# Computed effects of side-chain edits in a nanobody against a WXG100 family type VII secretion target

Target, WXG100 family type VII secretion target from *Cryobacterium*: MHPATESTVGTSWLNQLAALRDQRALLGELKDDVQQAWRQLAPGAMEGSWRSSTQRAYSDRVEYLRGELQGVVAQLEDAESAVNRSIERVQAGA

Starting nanobody, numbered sequentially along the chain: QVQLVESGGGLVQAEGSLRLSCLVSGDSFGPIFIGWYRQAPGKQREFVARISLFGRLSYADSVRGRFTISKDNSKKTLYLQMGSLQPEDTAVYYCRLINSRDYWGQGTQVTVSS

Modelled complex:
């Protein structure tokens, strides 16, 4: 439940803008974290010493996880784009 | 259900230090974000510092180098060490936790006198 006053319109759009900018920052920070996790799963660290079916299964699992993390980054980018469009709409209506 | 209880606020002279604590109780394993926001009288609530899912620390430019955020998972407690405090740091400080839901504490007052 949001409080309201006689000047709610001016206060409301500033509160909306602040909340949207906060959401954008959070999405960007999460995207950066996921990209760091992706880099930590780099295939080169696993290549030289592994020569068995166990090594192949592990490598396949790592590649699957890297693909999933790339998908998460794409979803976060889509969310950032949506938040940016919302920010533009609030600013234009102000 | 998560509850956040801030403590450690009070009155402090400029250039002083203060440590805030936020006790997290309830069912909150592995938050996506946990951090501190503040609101001065007549101003918008603003970000201060937070810890991300993988432990990345982020700070508002206005507090970088003066404030340090940390947590102790065994005590389920978030901390904000505030140093070199200035009158403009006067505000109610809120703990915020984001998992599947967005939780806020009730706040603790910090007042920095000149």
């Amino acid at each position: 439940m949001h409080p309201a006053t006689e000047s709610t319109v001016g206060t409301s759009w500033l509160n909306q803008l602040a909340a949207l900018r906060d959401q954008r920052a959070l999405l960007g920070e999460l995207k950066d974290d996921v990209q760091q996790a992706w880099r930590q799963l780099a295939p080169g660290a696993m290549e030289g010493s592994w020569r068995s079916s166990t090594q192949r299964a592990y490598s396949d699992r790592v590649e699957y996880l890297r693909g999933e993390l790339q998908g998460v980054v794409a979803q976060l980018e889509d969310a950032e784009s949506a938040v940016n469009r919302s920010i533009e709409r609030v600013q234009a209506g102000a | 259900q998560v509850q956040l209880v801030e403590s450690g606020g009070g009155l402090v002279q400029a250039e002083g230090s203060l440590r805030l604590s936020c006790l997290v109780s309830g069912d909150s394993f592995g938050p996506i974000f946990i951090g501190w926001y503040r609101q001065a009288p007549g101003k918008q609530r603003e970000f201060v510092a937070r810890i991300s899912l993988f432990g990345r620390l982020s700070y508002a430019d206005s507090v970088r180098g003066r404030f340090t955020i940390s947590k102790d998972n065994s005590k389920k407690t978030l901390y904000l060490q505030m140093g070199s405090l200035q009158p403009e740091d006067t505000a109610v400080y809120y703990c915020r936790l984001i998992n599947s839901r967005d939780y806020w504490g009730q706040g603790t007052q910090v007042t920095v006198s000149s």

All structures and outcomes below were computed rather than measured; binding was inferred from how favorably a model rated each interface.

## Step 1: Phe33Thr

Phe33 lies in CDR1 of the nanobody. In the parent sequence, at this point the starting nanobody, its ring packed against target residues Leu26, Glu29 and Leu30. The edit put a smaller, polar threonine there.

If Phe33Thr were made, binding of this nanobody to the target would probably be severely compromised. The model did not settle on a reliable placement for the variant, so no new contacts could be read. The likely reason is the loss of a large aromatic side chain from a partly hydrophobic patch. The parent sequence kept Phe33.

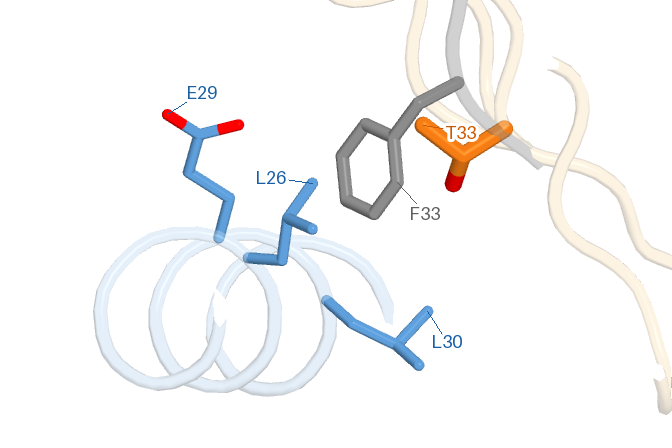
Close-up of Phe33Thr, with the old side chain in gray, the new one in orange and target residues Leu26, Glu29 and Leu30 in blue. These views use one predicted model apiece and draw its polar contacts as dashes; the discussion ignores those that don't recur across predictions.

## Step 2: Phe33Leu

The same CDR1 position was edited again, this time to leucine, which is hydrophobic but has no ring. The residue replaced was still Phe33, in contact with target Leu26, Glu29 and Leu30.

Engineered into the parent sequence, Phe33Leu was predicted to loosen binding to the target greatly. Again the modelled complex was too uncertain to show what Leu33 touched. Since leucine keeps the hydrophobic character, the result suggests that greasiness alone was not enough and that the aromatic ring mattered. The parent sequence was unchanged.

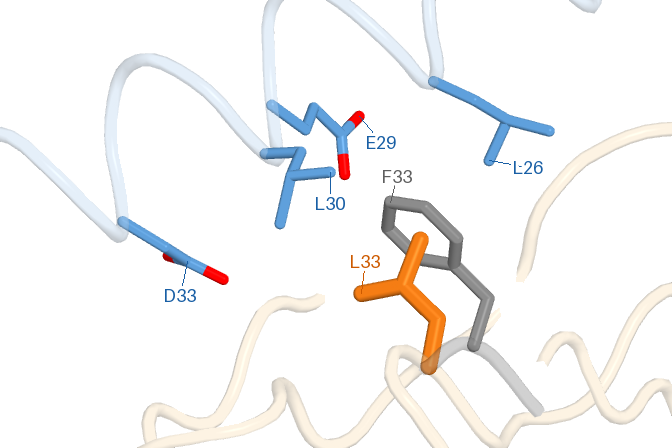
Close-up of Phe33Leu, with target residues Leu26, Glu29, Leu30 and Asp33.

## Step 3: Leu53Gly

Leu53 sits in CDR2. In the parent sequence it made only marginal contact with target Asp33. The edit removed the side chain altogether by introducing glycine.

Relative to the parent sequence, Leu53Gly was predicted to make the interaction with the target stronger. Gly53 also had no more than a slight contact with Asp33, so the contacts do not explain the gain. One possible inference is that a bulky side chain was poorly suited to this spot. Leu53Gly was carried forward, and the parent sequence now had Gly53.

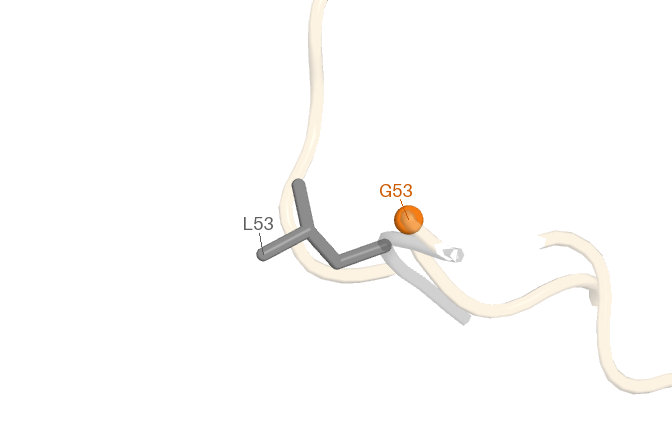
Close-up of Leu53Gly, with no target residue close enough to be drawn.

## Step 4: Phe33Tyr with Arg50Glu

Two edits were made together. In CDR1, Phe33, which packed on target Leu26, Glu29 and Leu30, became tyrosine, adding a hydroxyl group to the ring. In CDR2, Arg50, which packed on target Leu26 and formed a salt bridge with target Glu29, became glutamate, reversing its charge.

With Phe33Tyr and Arg50Glu, the association of this nanobody with the target was predicted to deteriorate badly. No trustworthy arrangement emerged for either new residue. Placing Glu50 near the acidic Glu29 would be expected to replace attraction with repulsion, but the pairing leaves the share due to Tyr33 unresolved. Neither edit was kept.

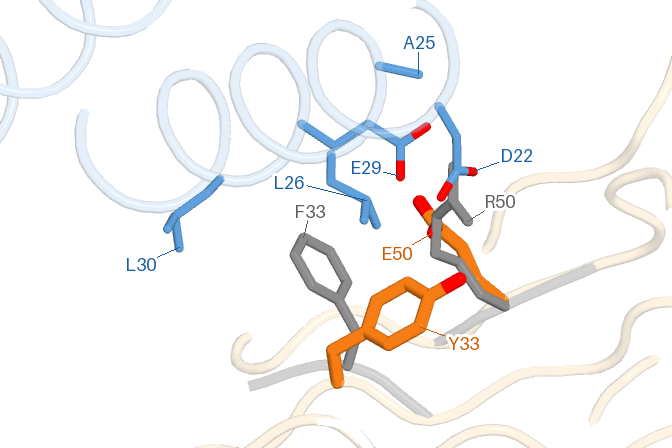
Close-up of Phe33Tyr and Arg50Glu, laid onto the earlier design's pose, with target residues Asp22, Ala25, Leu26, Glu29 and Leu30.

## Step 5: Phe33Val

Phe33 was edited alone once more, to valine, a hydrophobic residue smaller than leucine and also without a ring. The contacts at stake were those with target Leu26, Glu29 and Leu30.

The predicted interface for Phe33Val against the target was likely far worse than that of the parent sequence. The variant's position on the target remained unclear, and its contacts could not be assigned. As with threonine and leucine, the shared change was the loss of the aromatic ring, which is the likeliest cause. The parent sequence retained Phe33.

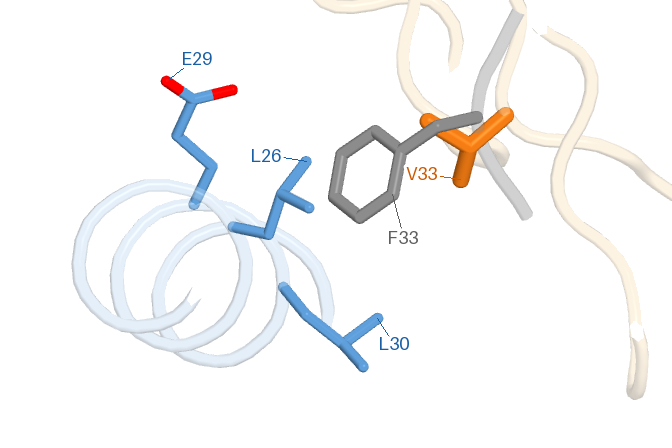
Close-up of Phe33Val, laid onto the earlier design's pose, with target residues Leu26, Glu29 and Leu30.

## Step 6: Arg50Lys

This edit isolated position 50 in CDR2. Arg50 packed on target Leu26 and paired with the acidic Glu29. Lysine kept the positive charge but carried it on a slimmer side chain.

If Arg50Lys were made, binding of this nanobody to the target would probably be strongly compromised. No dependable view of Lys50 at the interface was obtained. The likely inference is that positive charge alone did not suffice here, and that the larger, flatter charged group of arginine served the position better. Arg50 stayed in the parent sequence.

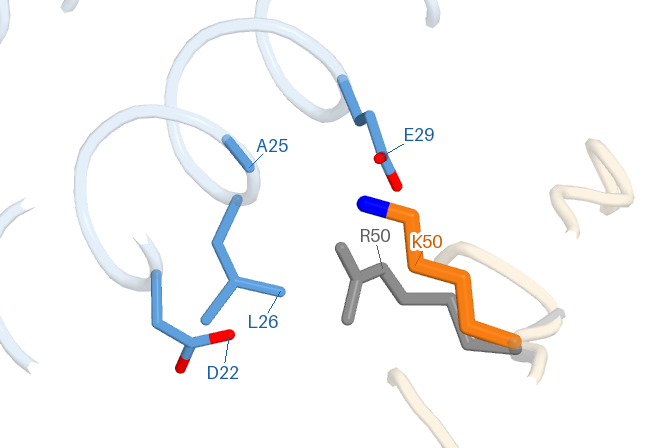
Close-up of Arg50Lys, laid onto the earlier design's pose, with target residues Asp22, Ala25, Leu26 and Glu29.

## Step 7: Arg96Val

Arg96 belongs to CDR3, where it formed a salt bridge with target Asp22. The edit exchanged it for valine, which is shorter, hydrophobic and uncharged.

Engineered into the parent sequence, Arg96Val was predicted to loosen binding to the target greatly. The model offered no firm placement in which to examine Val96. The probable reason is that valine could not replace the charge pairing with Asp22. The parent sequence was not altered.

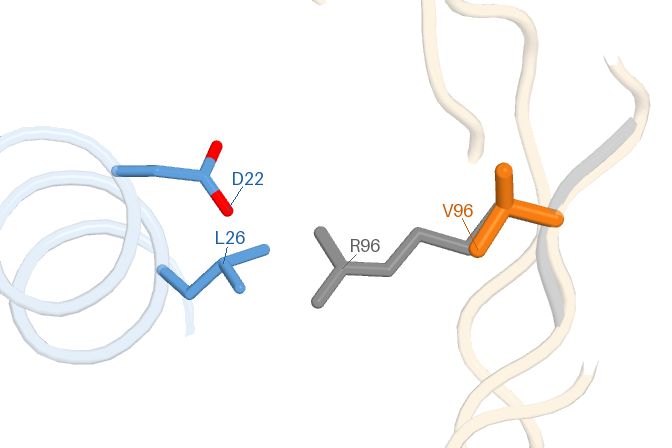
Close-up of Arg96Val, laid onto the earlier design's pose, with target residues Asp22 and Leu26.

## Step 8: Gly53Thr with Arg96Lys

Here two loops were edited at once. Gly53 in CDR2, which had only a slight contact with target Asp33, became threonine. Arg96 in CDR3, which was paired with target Asp22, became lysine, again a positively charged residue.

Relative to the parent sequence, Gly53Thr with Arg96Lys was predicted to make the interaction with the target much weaker. The computed binding arrangement was too unsure to reveal new contacts. Threonine restored bulk at position 53, while lysine changed the shape of the charged group at position 96; either could have contributed, and this step cannot separate them. Both edits were dropped.

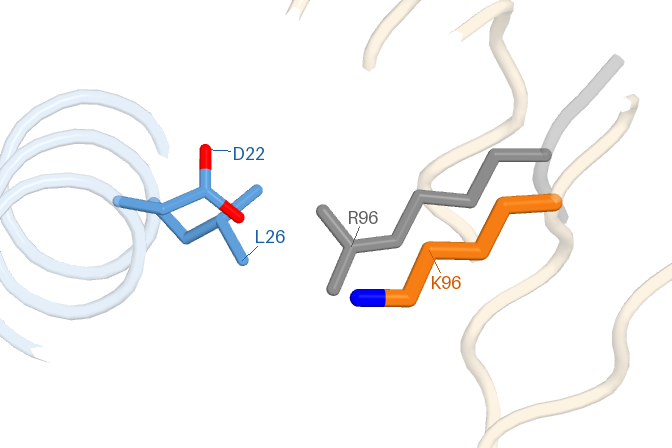
Close-up of the Arg96Lys part of the paired edit, with target residues Asp22 and Leu26.

## Step 9: Ser58Tyr

Ser58, in CDR2, made a hydrogen bond to target Glu29. The edit substituted tyrosine, which is much larger and aromatic but still has a hydroxyl group.

With Ser58Tyr, the association of this nanobody with the target was predicted to improve. Tyr58 packed on Glu29 and formed a hydrogen bond to target Asp32. Elsewhere in CDR2, the backbones of Gly53 and Phe54 each gained a hydrogen bond to target Asp33, although Arg56 now lay near the like-charged Arg39 of the target. The likely benefit of tyrosine was its combination of contact surface and hydrogen-bonding ability. Ser58Tyr was carried forward alongside Gly53.

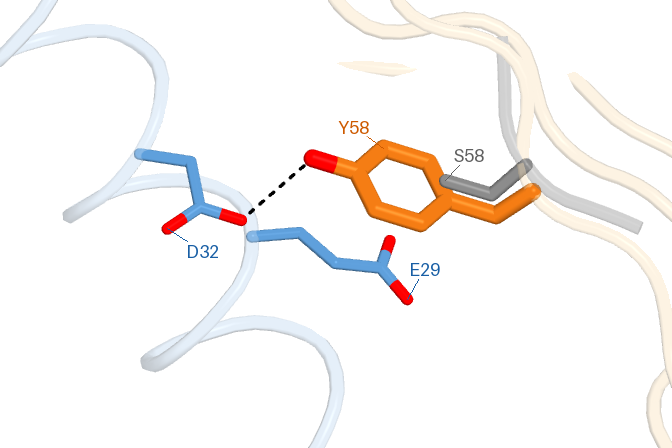
Close-up of Ser58Tyr, with target residues Glu29 and Asp32.

## Step 10: Ser28Thr

Ser28 is a CDR1 residue that had no steady contact with the target in the parent sequence. Threonine kept the hydroxyl group and added a methyl group.

The predicted interface for Ser28Thr against the target was likely about equal to that of the parent sequence. Thr28 likewise made no steady contact, which fits a small change away from the modelled interface. The edit was not adopted, and Ser28 remained.

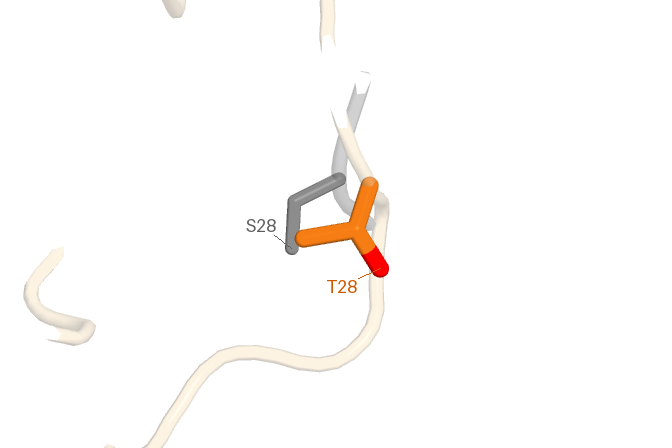
Close-up of Ser28Thr, with the old nanobody laid onto the new pose and no target residue close enough to be drawn.

## Step 11: Ser52Gln with Arg56Leu

Both edits fell in CDR2. Ser52, which made a hydrogen bond to target Asp33, became the longer glutamine. Arg56 became leucine; the arginine had packed on target Asp32, formed a salt bridge with Asp33 and a hydrogen bond to Gln36, and lain close to the like-charged Arg39.

If Ser52Gln and Arg56Leu were made together, binding of this nanobody to the target would probably be severely compromised. The variant could not be placed with confidence, leaving its contacts unknown. Leucine cannot form a salt bridge with Asp33, a plausible source of loss, but the effect of Gln52 was not isolated. The parent sequence kept both original residues.

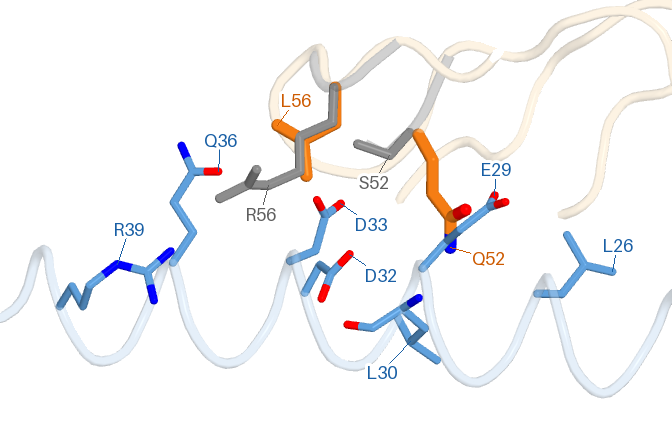
Close-up of Ser52Gln and Arg56Leu, laid onto the earlier design's pose, with target residues Leu26, Glu29, Leu30, Asp32, Asp33, Gln36 and Arg39.

## Step 12: Phe54Ser

Phe54, also in CDR2, packed on target Asp33, Gln36 and Ala37, and its backbone made a hydrogen bond to Asp33. The edit introduced serine, a small polar residue.

Engineered into the parent sequence, Phe54Ser was predicted to loosen binding to the target greatly. Ser54 still had a hydrogen bond to Asp33, but the packing was gone and the nanobody shifted on the target. The likely reason is that one polar contact did not make up for the lost aromatic surface. Phe54 was retained.

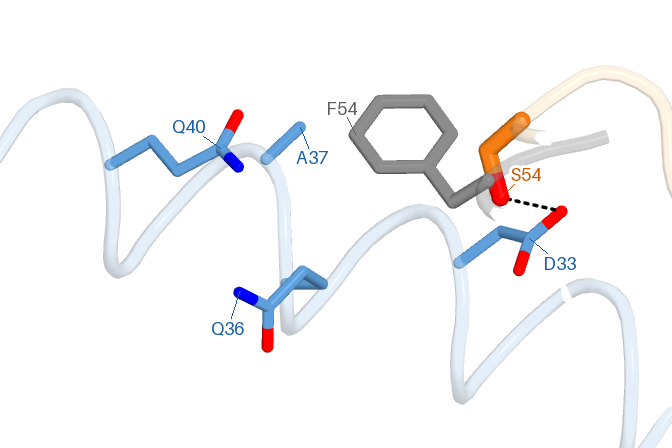
Close-up of Phe54Ser, with target residues Asp33, Gln36, Ala37 and Gln40.

## Step 13: Arg56Tyr

This edit tested position 56 on its own. Arg56 contacted target Asp32, Asp33 and Gln36, including the salt bridge with Asp33, despite its nearness to Arg39. Tyrosine offered an aromatic ring and a hydroxyl group but no positive charge.

Relative to the parent sequence, Arg56Tyr was predicted to make the interaction with the target much weaker. The model gave no settled picture of Tyr56. Loss of the positive charge facing Asp33 is the likely explanation. The parent sequence still had Arg56.

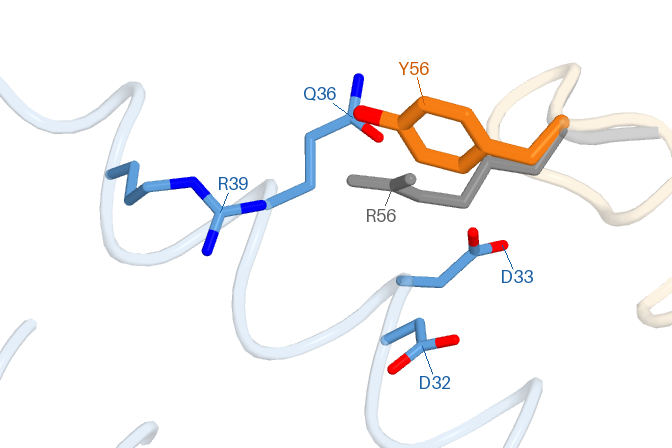
Close-up of Arg56Tyr, laid onto the earlier design's pose, with target residues Asp32, Asp33, Gln36 and Arg39.

## Step 14: Pro31Ile with Ile32Leu

Two neighboring CDR1 residues were edited together. Pro31, which had no steady target contact, became isoleucine. Ile32, which had only a fleeting contact with target Leu30, became leucine, a hydrophobic residue of the same size.

With Pro31Ile and Ile32Leu, the association of this nanobody with the target was predicted to improve. Ile31 still had no steady contact, and Leu32 met Leu30 as slightly as Ile32 had. The contacts therefore do not explain the gain, and it cannot be assigned to either edit. Both were carried forward together.

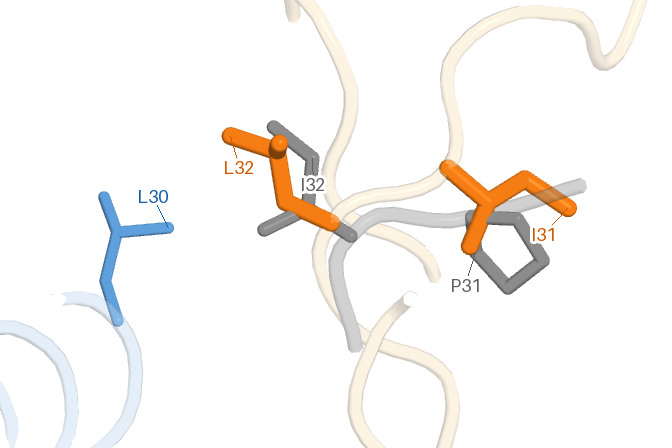
Close-up of Pro31Ile and Ile32Leu, with target residue Leu30.

## Step 15: Gly53Gln

Gly53 in CDR2 now made a hydrogen bond to target Asp33 through its backbone. The edit placed a long, polar glutamine side chain at the position.

The predicted interface for Gly53Gln against the target was likely worse than that of the parent sequence. The backbone hydrogen bond to Asp33 was still present, so its loss cannot be the cause. The added side-chain bulk may have been unfavorable, though the contacts do not show how. Gly53 was kept.

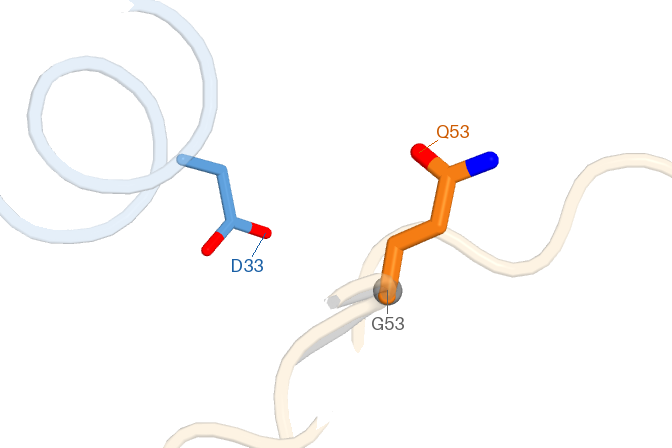
Close-up of Gly53Gln, with target residue Asp33.

## Step 16: Arg50His

Position 50 in CDR2 was edited again. Arg50 now formed salt bridges with both Asp22 and Glu29 of the target and packed on Leu26. Histidine is smaller and is often uncharged near neutral pH.

If Arg50His were made, binding of this nanobody to the target would probably be strongly compromised. No reliable contacts could be assigned to His50. The likely reason is that histidine was a poor substitute for arginine's size and lasting positive charge between two acids. The parent sequence remained as it was.

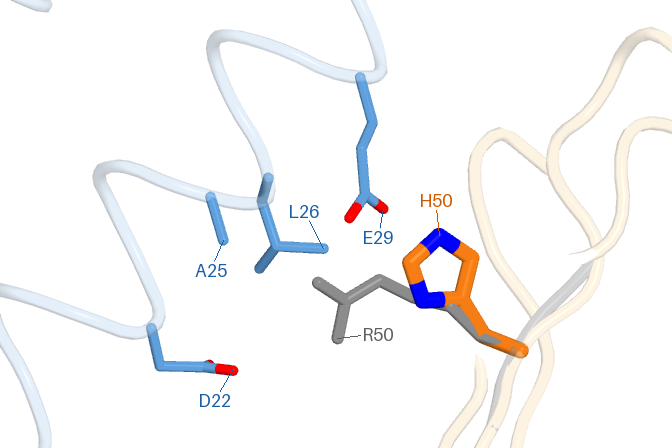
Close-up of Arg50His, laid onto the earlier design's pose, with target residues Asp22, Ala25, Leu26 and Glu29.

## Final design

The best design overall was the parent sequence left by step 14, which combined Leu53Gly, Ser58Tyr, Pro31Ile and Ile32Leu. It was predicted to bind far better than the starting nanobody, with moderate confidence in its modelled interface.

Final nanobody: QVQLVESGGGLVQAEGSLRLSCLVSGDSFGILFIGWYRQAPGKQREFVARISGFGRLYYADSVRGRFTISKDNSKKTLYLQMGSLQPEDTAVYYCRLINSRDYWGQGTQVTVSS

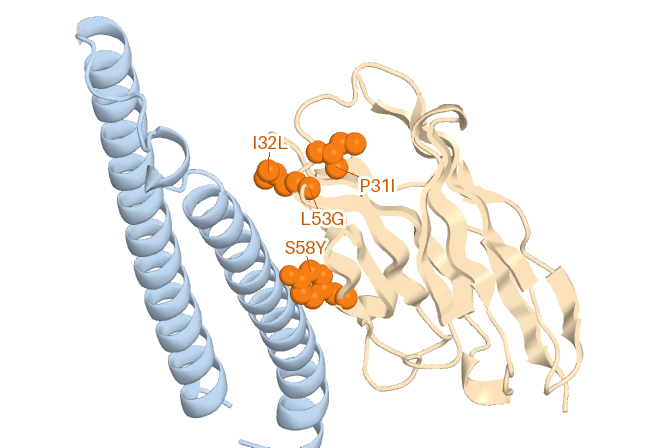
The whole final complex, with the target in pale blue, the nanobody in pale orange and the side chains that differ from the start as orange spheres.

## What this target wants from a binder

The predictions favored a binder that matches a helical surface where acidic residues lie beside hydrophobic ones. Arginine at nanobody position 50 suited target Asp22, Glu29 and Leu26 best: lysine and histidine each failed alone, and glutamate failed in a pair. Position 56 also favored arginine, facing Asp33; tyrosine failed alone and leucine in a pair. At position 96, arginine opposite Asp22 was preferred to valine, while the case against lysine is weaker because threonine was introduced at position 53 in the same step.

Aromatic side chains were favored at two hydrophobic contact points. Phe33 met Leu26, Glu29 and Leu30, and threonine, leucine and valine all failed in its place; tyrosine was tried only beside Arg50Glu and remains unresolved. Phe54 covered Asp33, Gln36 and Ala37, where serine was inadequate. At position 58, tyrosine was preferred to serine, adding contact with Glu29 and a hydrogen bond to Asp32.

Position 53 favored glycine over leucine and glutamine, with threonine untested on its own, so bulk there is best avoided. Isoleucine and leucine at positions 31 and 32 were favored as a pair, for reasons the contacts do not reveal. Overall, the predictions advise against removing positive charge opposite the target's acids, and against trading the aromatic residues at positions 33 and 54 for small or ringless ones.